# Fitting a minibinder to a Flavobacterium lipocalin-like protein

The binder covered an exposed strand edge on a lipocalin-like protein from Flavobacterium, along with the partly polar sheet face beside it and a patch of aromatic loop residues.

Target sequence: MKKLRFLTFIVLLFASCNSNENPPIAEPLTFEPSLLLKTWTYDTVLLQGNLYLYDHNPDCFKDYFTYRNNEGQMYQYDEIYFTNTYCSGNQSILTWEPAGDHINFYFGTVIVDEYKVISLTEKLFTFAIDRDIDNDGKKEHLIITAIPYDIFNSSKIKDKKNQKLKTFPVKLNF

Starting minibinder, 72 residues: MREKELLVIFNIIYPKDVSEEILEDFRKDLRQKAEDFKEFFKGDEIEYKLEKKPADDPNLAILQVTIWRILN

In silico complex, binder last:
Amino acid sequence: MKKLRFLTFIVLLFASCNSNENPPIAEPLTFEPSLLLKTWTYDTVLLQGNLYLYDHNPDCFKDYFTYRNNEGQMYQYDEIYFTNTYCSGNQSILTWEPAGDHINFYFGTVIVDEYKVISLTEKLFTFAIDRDIDNDGKKEHLIITAIPYDIFNSSKIKDKKNQKLKTFPVKLNF
Amino acid sequence: MREKELLVIFNIIYPKDVSEEILEDFRKDLRQKAEDFKEFFKGDEIEYKLEKKPADDPNLAILQVTIWRILN
């Protein structure tokens, strides 16, 4: 596997001249961040007590995201969402930082979102977000479960076994 | 006539004012995705094309790789 030394973080940081070299006040983490360092795909979304399957493009790959810590100096997050019309993936590139029970996400110096980590194991990543999913000005509280993903090893997108759940109607991309 | 099958498209949307050094890093990332497809489908002929495209927002641009399998 290639070792990616993306300068994307460097350009965003240099362009803003921010205080990112001032680490946050250290607080104990409630999860092991090294377990994040893999590729994940979305599995389920819980909204107001209703459990949904994440709505992947059935004619393409699953939407996926990857946490990296390139040699301990760069915290890159890549997320790829595939459109519903054909197999075209849009990549979002952010930086990430663990803090307490949260993961903070940045574009340059601007915090763009935070995940509250509920559970993190080798096989399961459950987190909460607050997001305006229909652009009505109100944020919904979502609990999302993700599982490890290899784009080349598990691409049965049309697997409908035990399909009792409805799909969640909104993409969760950044 | 060579038939081909679209496998996937990957897009990076980026601000036009990024340095050429950063843009080259994006190109390397997308080329690596295409090379990973070549390795995975090594019994097939895989072609790809990397190109810049305009975005709807005039301050942004799109770097795109399109990856095909050639059907023989």

All structures and binding effects here were computed, and it would take experiments to confirm them.

The binder's first strand paired with the target's edge, making backbone hydrogen bonds from I9 and N11 to target C87, G89 and Q91. Its first helix crossed target Q91 and I93, then brought F37 and F40 to the aromatic patch formed by target F61 and F152. Each step swapped binder residues in the working design, the best one so far.

## The aromatic patch and the strand edge

Step 1 swapped F to I at position 40 in the helix, and predicted binding was much weaker. F40 had rested against target F152, whereas the variant could not be placed reliably on the target. A short, branched side chain was probably a poor substitute for the flat ring.

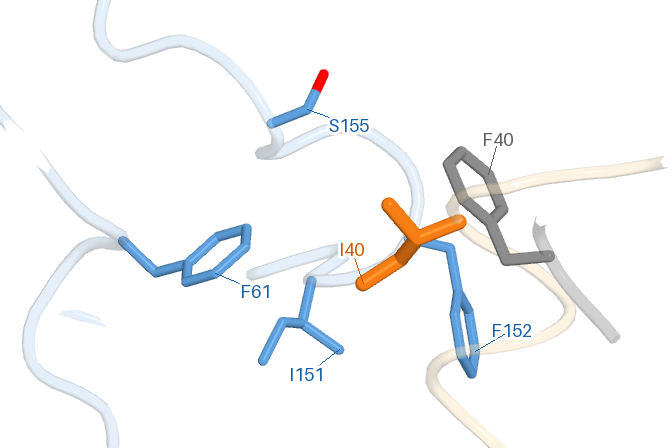
F to I at position 40, with the old side chain gray, the new one orange, and target F61, I151 and F152 blue. Here and below, any dashes link polar atoms that lie close in one sampled model; only those that persist from model to model count as bonds in the text.

Step 2 combined I to M at position 9, I to L at position 12 and F to L at position 40. It underperformed badly in silico. On the strand, M9 kept the backbone pairing and added target Y86, while L12 added target I93. L40 touched target F61 as well as F152. The binder shifted and its K33 lost a hydrogen bond to target Q91, but contacts were mostly gained and did not explain the result.

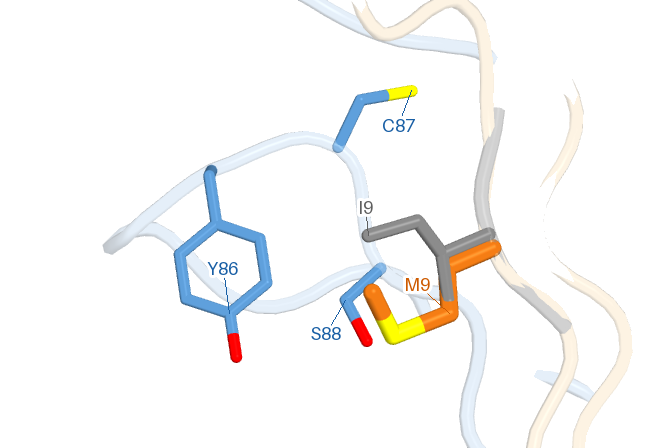
I to M at position 9, beside target Y86, C87 and S88.

Step 3 made three swaps: I to Q at position 9, D to N at position 25 and D to H at position 29. Predicted affinity increased, and all three were carried forward. Q9 kept the strand pairing and added a hydrogen bond to target S88, which isoleucine's side chain could not make. In the helix, D25 had only grazed target R5, whereas N25 hydrogen-bonded to target Q73. Like the aspartate before it, H29 bonded to target Q91, but it also bonded to target Q76 and lay against D78 and I93.

The binder shifted, bringing its P15 onto target F107 and moving its K33 from target Q91 to Y64 and D78. Removing negative charge near target D78 may have helped, although no swap was tested alone.

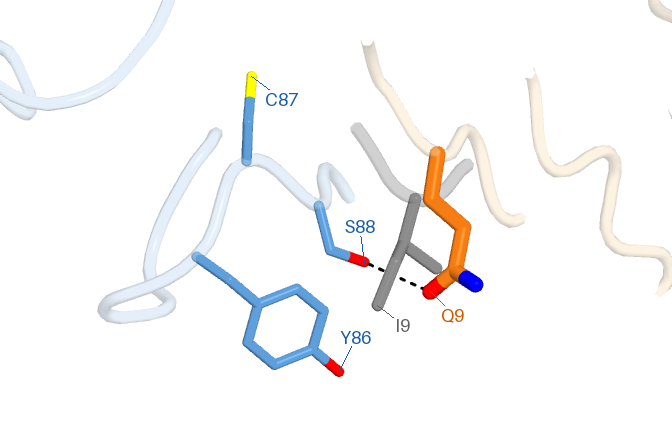
I to Q at position 9, with target Y86, C87 and S88.

## The helix across the loops and sheet face

Step 4 tried F to I at position 40 on the new working design, and the calculation strongly disfavored it. With the ring that met target F152 gone, no dependable binding arrangement emerged. The added polar contacts apparently could not compensate.

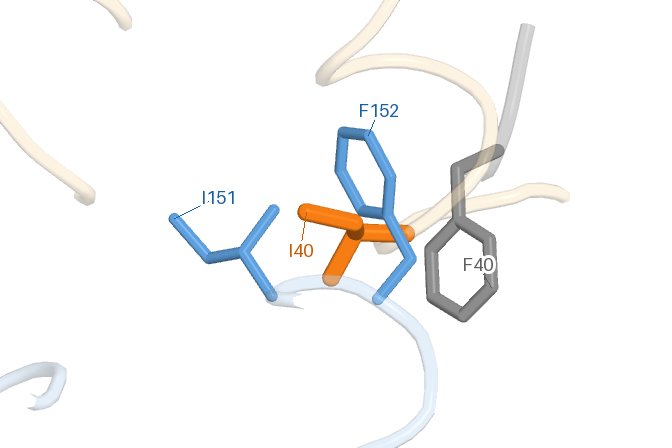
F to I at position 40, overlaid on the earlier pose near target I151 and F152.

Step 5 changed L to F at position 30, K to I at position 33 and F to L at position 37. Together these were predicted to be very harmful, and the binder's placement became uncertain. L30 had only brushed target Q91, but K33 had hydrogen-bonded to target Y64 and formed a salt bridge with D78, and F37 had leaned on target F61 and F152. Crowding, lost polar bonds or the missing ring could each have contributed.

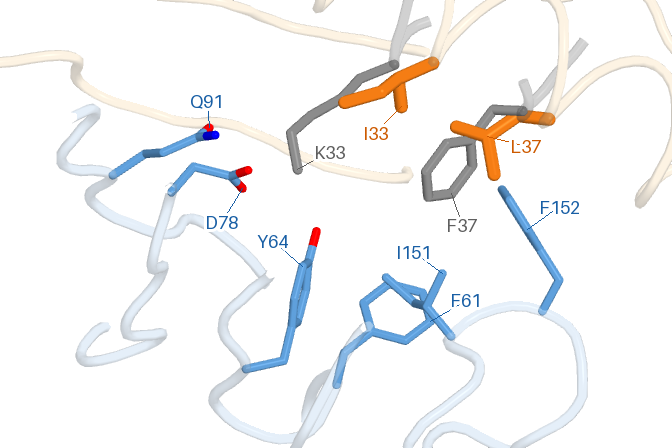
K to I at position 33 and F to L at position 37, overlaid on the earlier pose near target F61, Y64, D78 and F152.

With K to N at position 33 in step 6, predicted binding was stronger, and the swap entered the working design. N33 gave up lysine's links to target Y64 and D78 for a hydrogen bond to target Q91, while binder F26 gained contact with target F107. A short, neutral amide seemed to suit this spot better than a long, charged chain, even at the cost of a salt bridge.

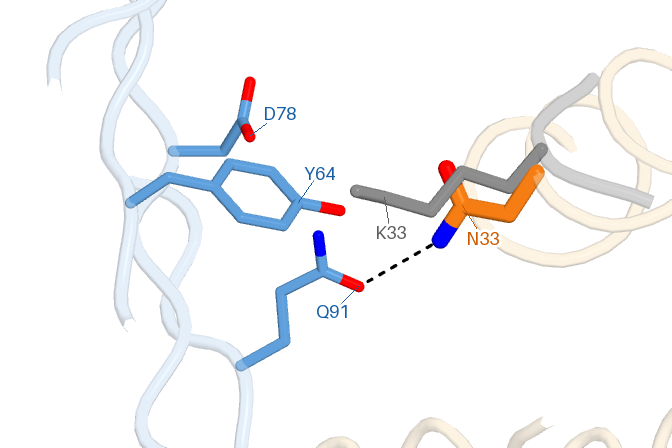
K to N at position 33, among target Y64, D78 and Q91.

Step 7 paired L to Q at position 30 with F to I at position 40, and predicted affinity decreased sharply. Q30 turned a glancing contact with target Q91 into a hydrogen bond, and I40 touched target I151 as well as F152. However, binder F37 lost target F152, and binder F26 lost target F107. The result fitted the earlier behavior of I40, leaving the effect of Q30 unclear.

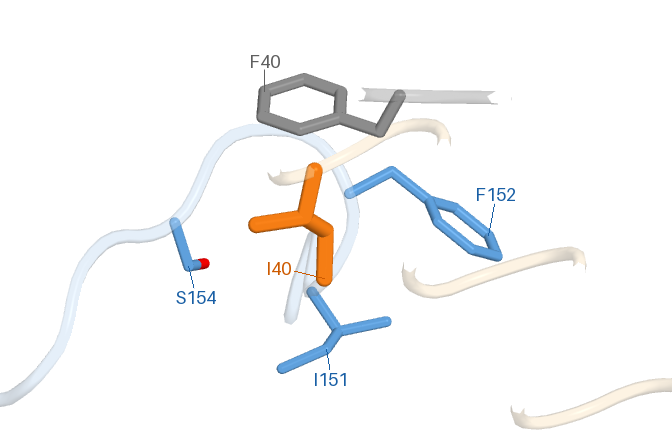
F to I at position 40 near target I151 and F152, with the old binder overlaid on the new pose.

## The fringe of the helix and the second strand

In step 8, L to Q at position 30 came with E to K at position 51, and the pair was heavily disfavored by the calculation. L30 had scarcely reached target Q91, and E51, on the second strand, had no lasting target contact. Even so, the variant found no convincing position on the target, which those contacts did not explain.

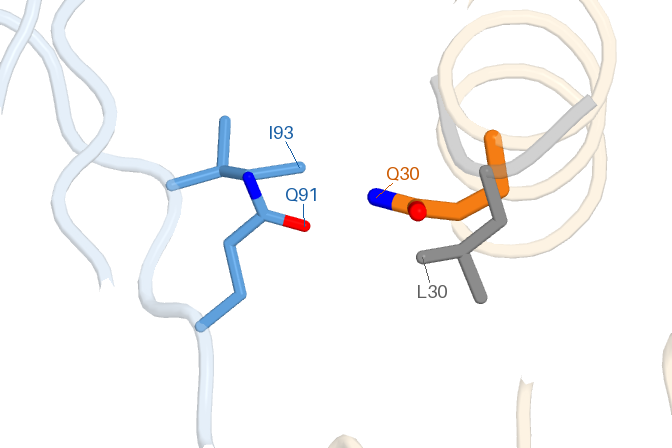
L to Q at position 30, overlaid on the earlier pose near target Q91 and I93.

Step 9 made the swap of E to K at position 51 alone. Predicted binding was again far weaker, with no reliable model of the complex. Since E51 had no steady partner on the target, the charge reversal may have acted through the binder's own fold or its overall charge.

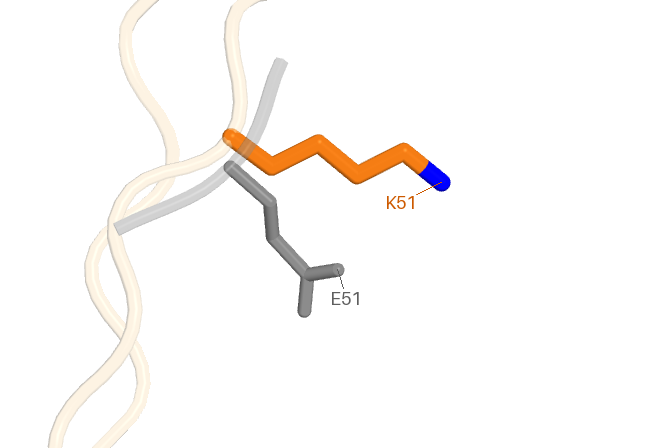
E to K at position 51, with no target residue near enough to draw.

## The paired strand and its neighboring helix

Step 10 altered the first strand with V to G at position 8, Q to N at position 9 and I to V at position 13. The variant greatly underperformed in silico and could not be positioned with confidence. V8 had nestled against target F61, F82 and C87, Q9 had bonded to target S88, and I13 had skimmed target N90. Glycine offered no side chain and may have loosened the strand, though the other two shortenings could also have mattered.

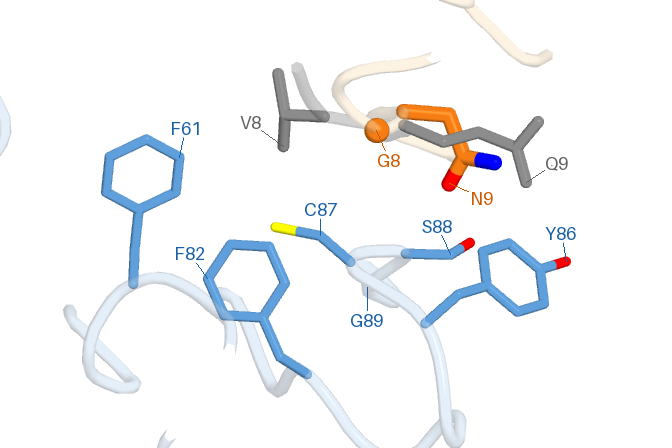
V to G at position 8 and Q to N at position 9, overlaid on the earlier pose near target F61, F82, C87 and S88.

Step 11 brought Q to D at position 9, F to M at position 37 and F to Y at position 40. Predicted affinity decreased steeply, and the binding geometry was unresolved. A charge beside target S88, the loss of a ring against target F61 and F152, or a hydroxyl in that nonpolar patch might have been responsible.

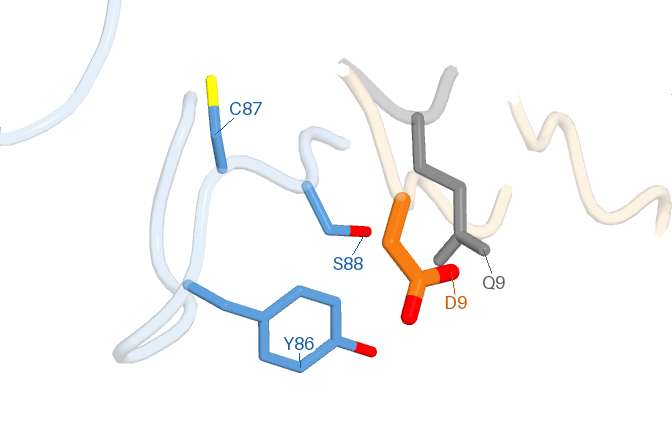
Q to D at position 9, overlaid on the earlier pose beside target Y86, C87 and S88.

Step 12, L to Y at position 30, was predicted to be very harmful and yielded no trustworthy placement. Because leucine had made so little contact with target Q91, its likelier role was packing within the binder, where a bulky ring may not have fitted.

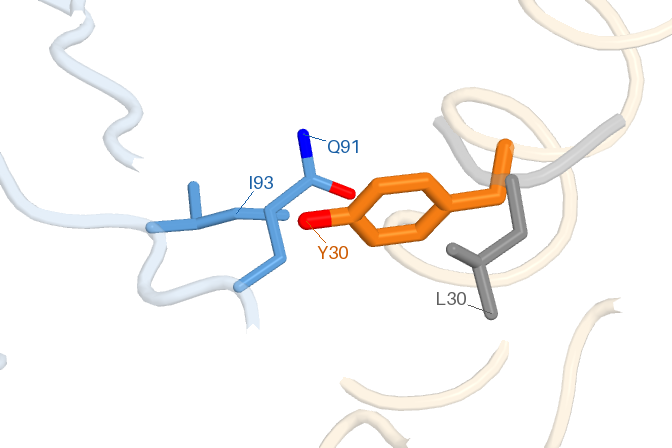
L to Y at position 30, overlaid on the earlier pose near target Q91 and I93.

After L to N at position 7 in step 13, predicted binding was much weaker. Both versions of this strand residue only grazed target F61 and C87, and N7 also brushed target K156. These contacts offered little explanation, so leucine perhaps supported the binder's fold.

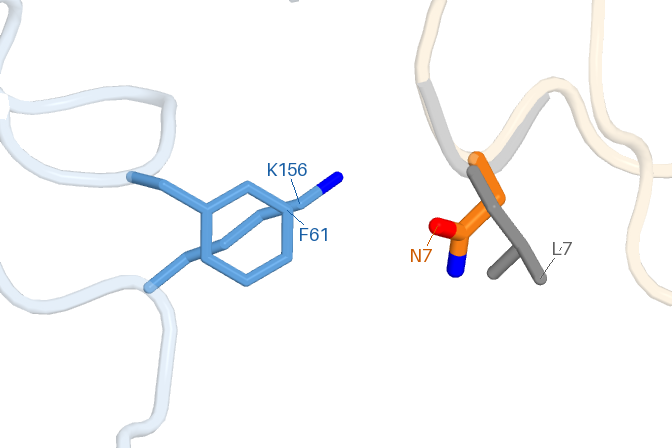
L to N at position 7, near target F61 and K156.

Step 14 joined F to E at position 10 with L to S at position 30, and the calculation strongly disfavored the result. F10 had pressed on target I80 while L30 sat at the margin of target Q91, but the variant had no well-defined pose. A charge facing isoleucine was plausibly costly, as was losing two hydrophobic side chains.

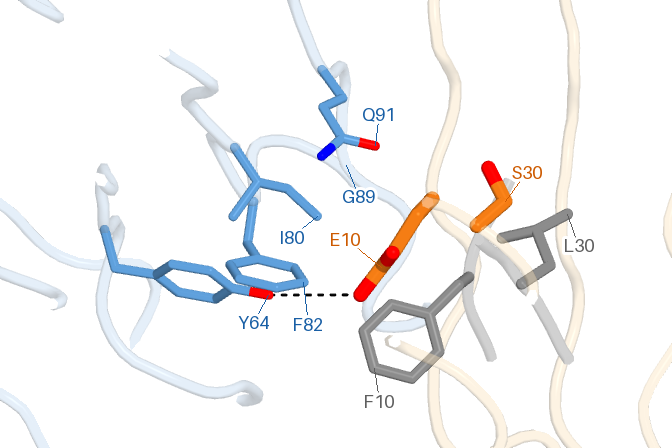
F to E at position 10 and L to S at position 30, with target I80, F82 and Q91.

Step 15, with L to S at position 7 and N to Y at position 11, underperformed by a wide margin in silico. S7 remained peripheral. Y11 kept the backbone pairing but replaced asparagine's hydrogen bonds to target S88 and G89 with packing. Binder H29 also lost its hold on target D78 and Q91. Either the lost bonds or another polar residue at position 7 could have accounted for this.

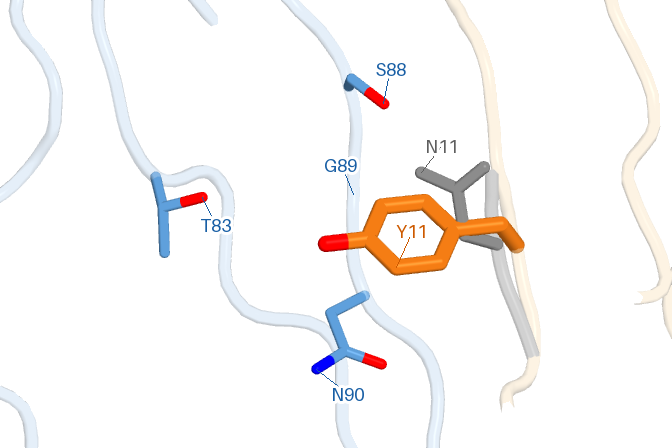
N to Y at position 11, alongside target S88, G89 and N90.

## The helix face and the third strand

Step 16 swapped N to R at position 33, and predicted affinity decreased. R33 still bonded to target Q91 and added a hydrogen bond to target Y64 and a salt bridge with D78. However, it approached the positive charge of target R68, while binder L6 and F26 lost target Y86 and F107, respectively. Repulsion and lost packing probably outweighed the new bonds, and N33 stayed.

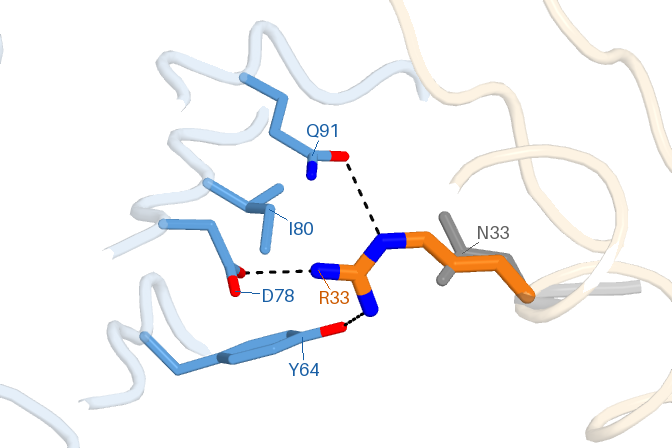
N to R at position 33, among target Y64, D78 and Q91.

Step 17 combined F to M at position 37 with V to L at position 65. It outperformed the working design in silico, and both swaps were kept. M37 retained target F61 but released F152, while position 65, on the third strand, had no steady target contact before or after. Binder F40 gained target F61, E39 gained target F152 and F10 gained target Q91, although V8 lost target F82 and I12 lost target I93. Flexible methionine may have let the helix resettle, or leucine may have improved internal packing. M37's presence here suggested that it was not the main problem in step 11.

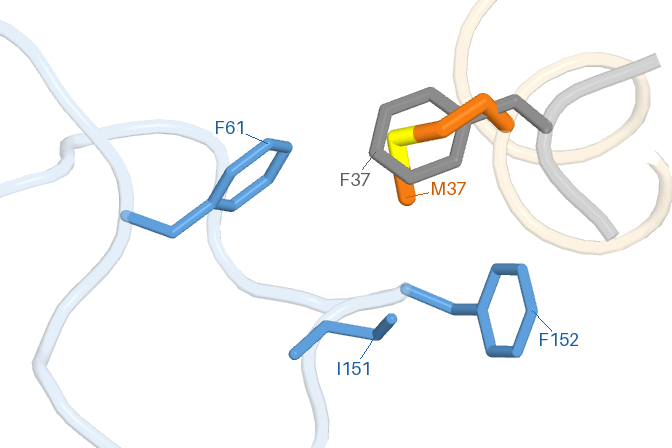
F to M at position 37, near target F61, I151 and F152.

## The whole interface

The best design came from step 17 and carried Q9, N25, H29, N33, M37 and L65. Its predicted binding was far stronger than the starting design's, and its interface was modelled with confidence.

Final sequence: MREKELLVQFNIIYPKDVSEEILENFRKHLRQNAEDMKEFFKGDEIEYKLEKKPADDPNLAILQLTIWRILN

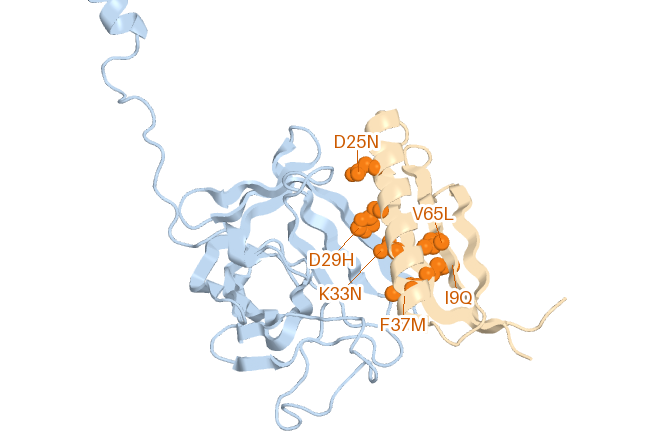
The final complex, with the target pale blue, the binder pale orange and side chains that differ from the start as orange spheres.

Along the target's edge, the predictions favored a paired binder strand with the amides Q9 and N11 bonding to target S88 and N90, and hydrophobic V8 and F10 meeting target F61 and I80. Over the sheet face, they favored polar H29 and short, neutral N33 around target Q91, with aromatic F26 covering target I93 and F107. At the aromatic patch, they favored phenylalanine at binder position 40, with M37 beside it when accompanied by L65.

The calculation disfavored isoleucine at binder position 40 and, relative to asparagine, long positive side chains at 33. It also favored keeping binder L7, L30 and E51, despite their slight or absent target contacts. Glycine at 8, acids at 9 or 10 and tyrosine at 11 appeared only in disfavored combinations, so the case for avoiding each was less certain.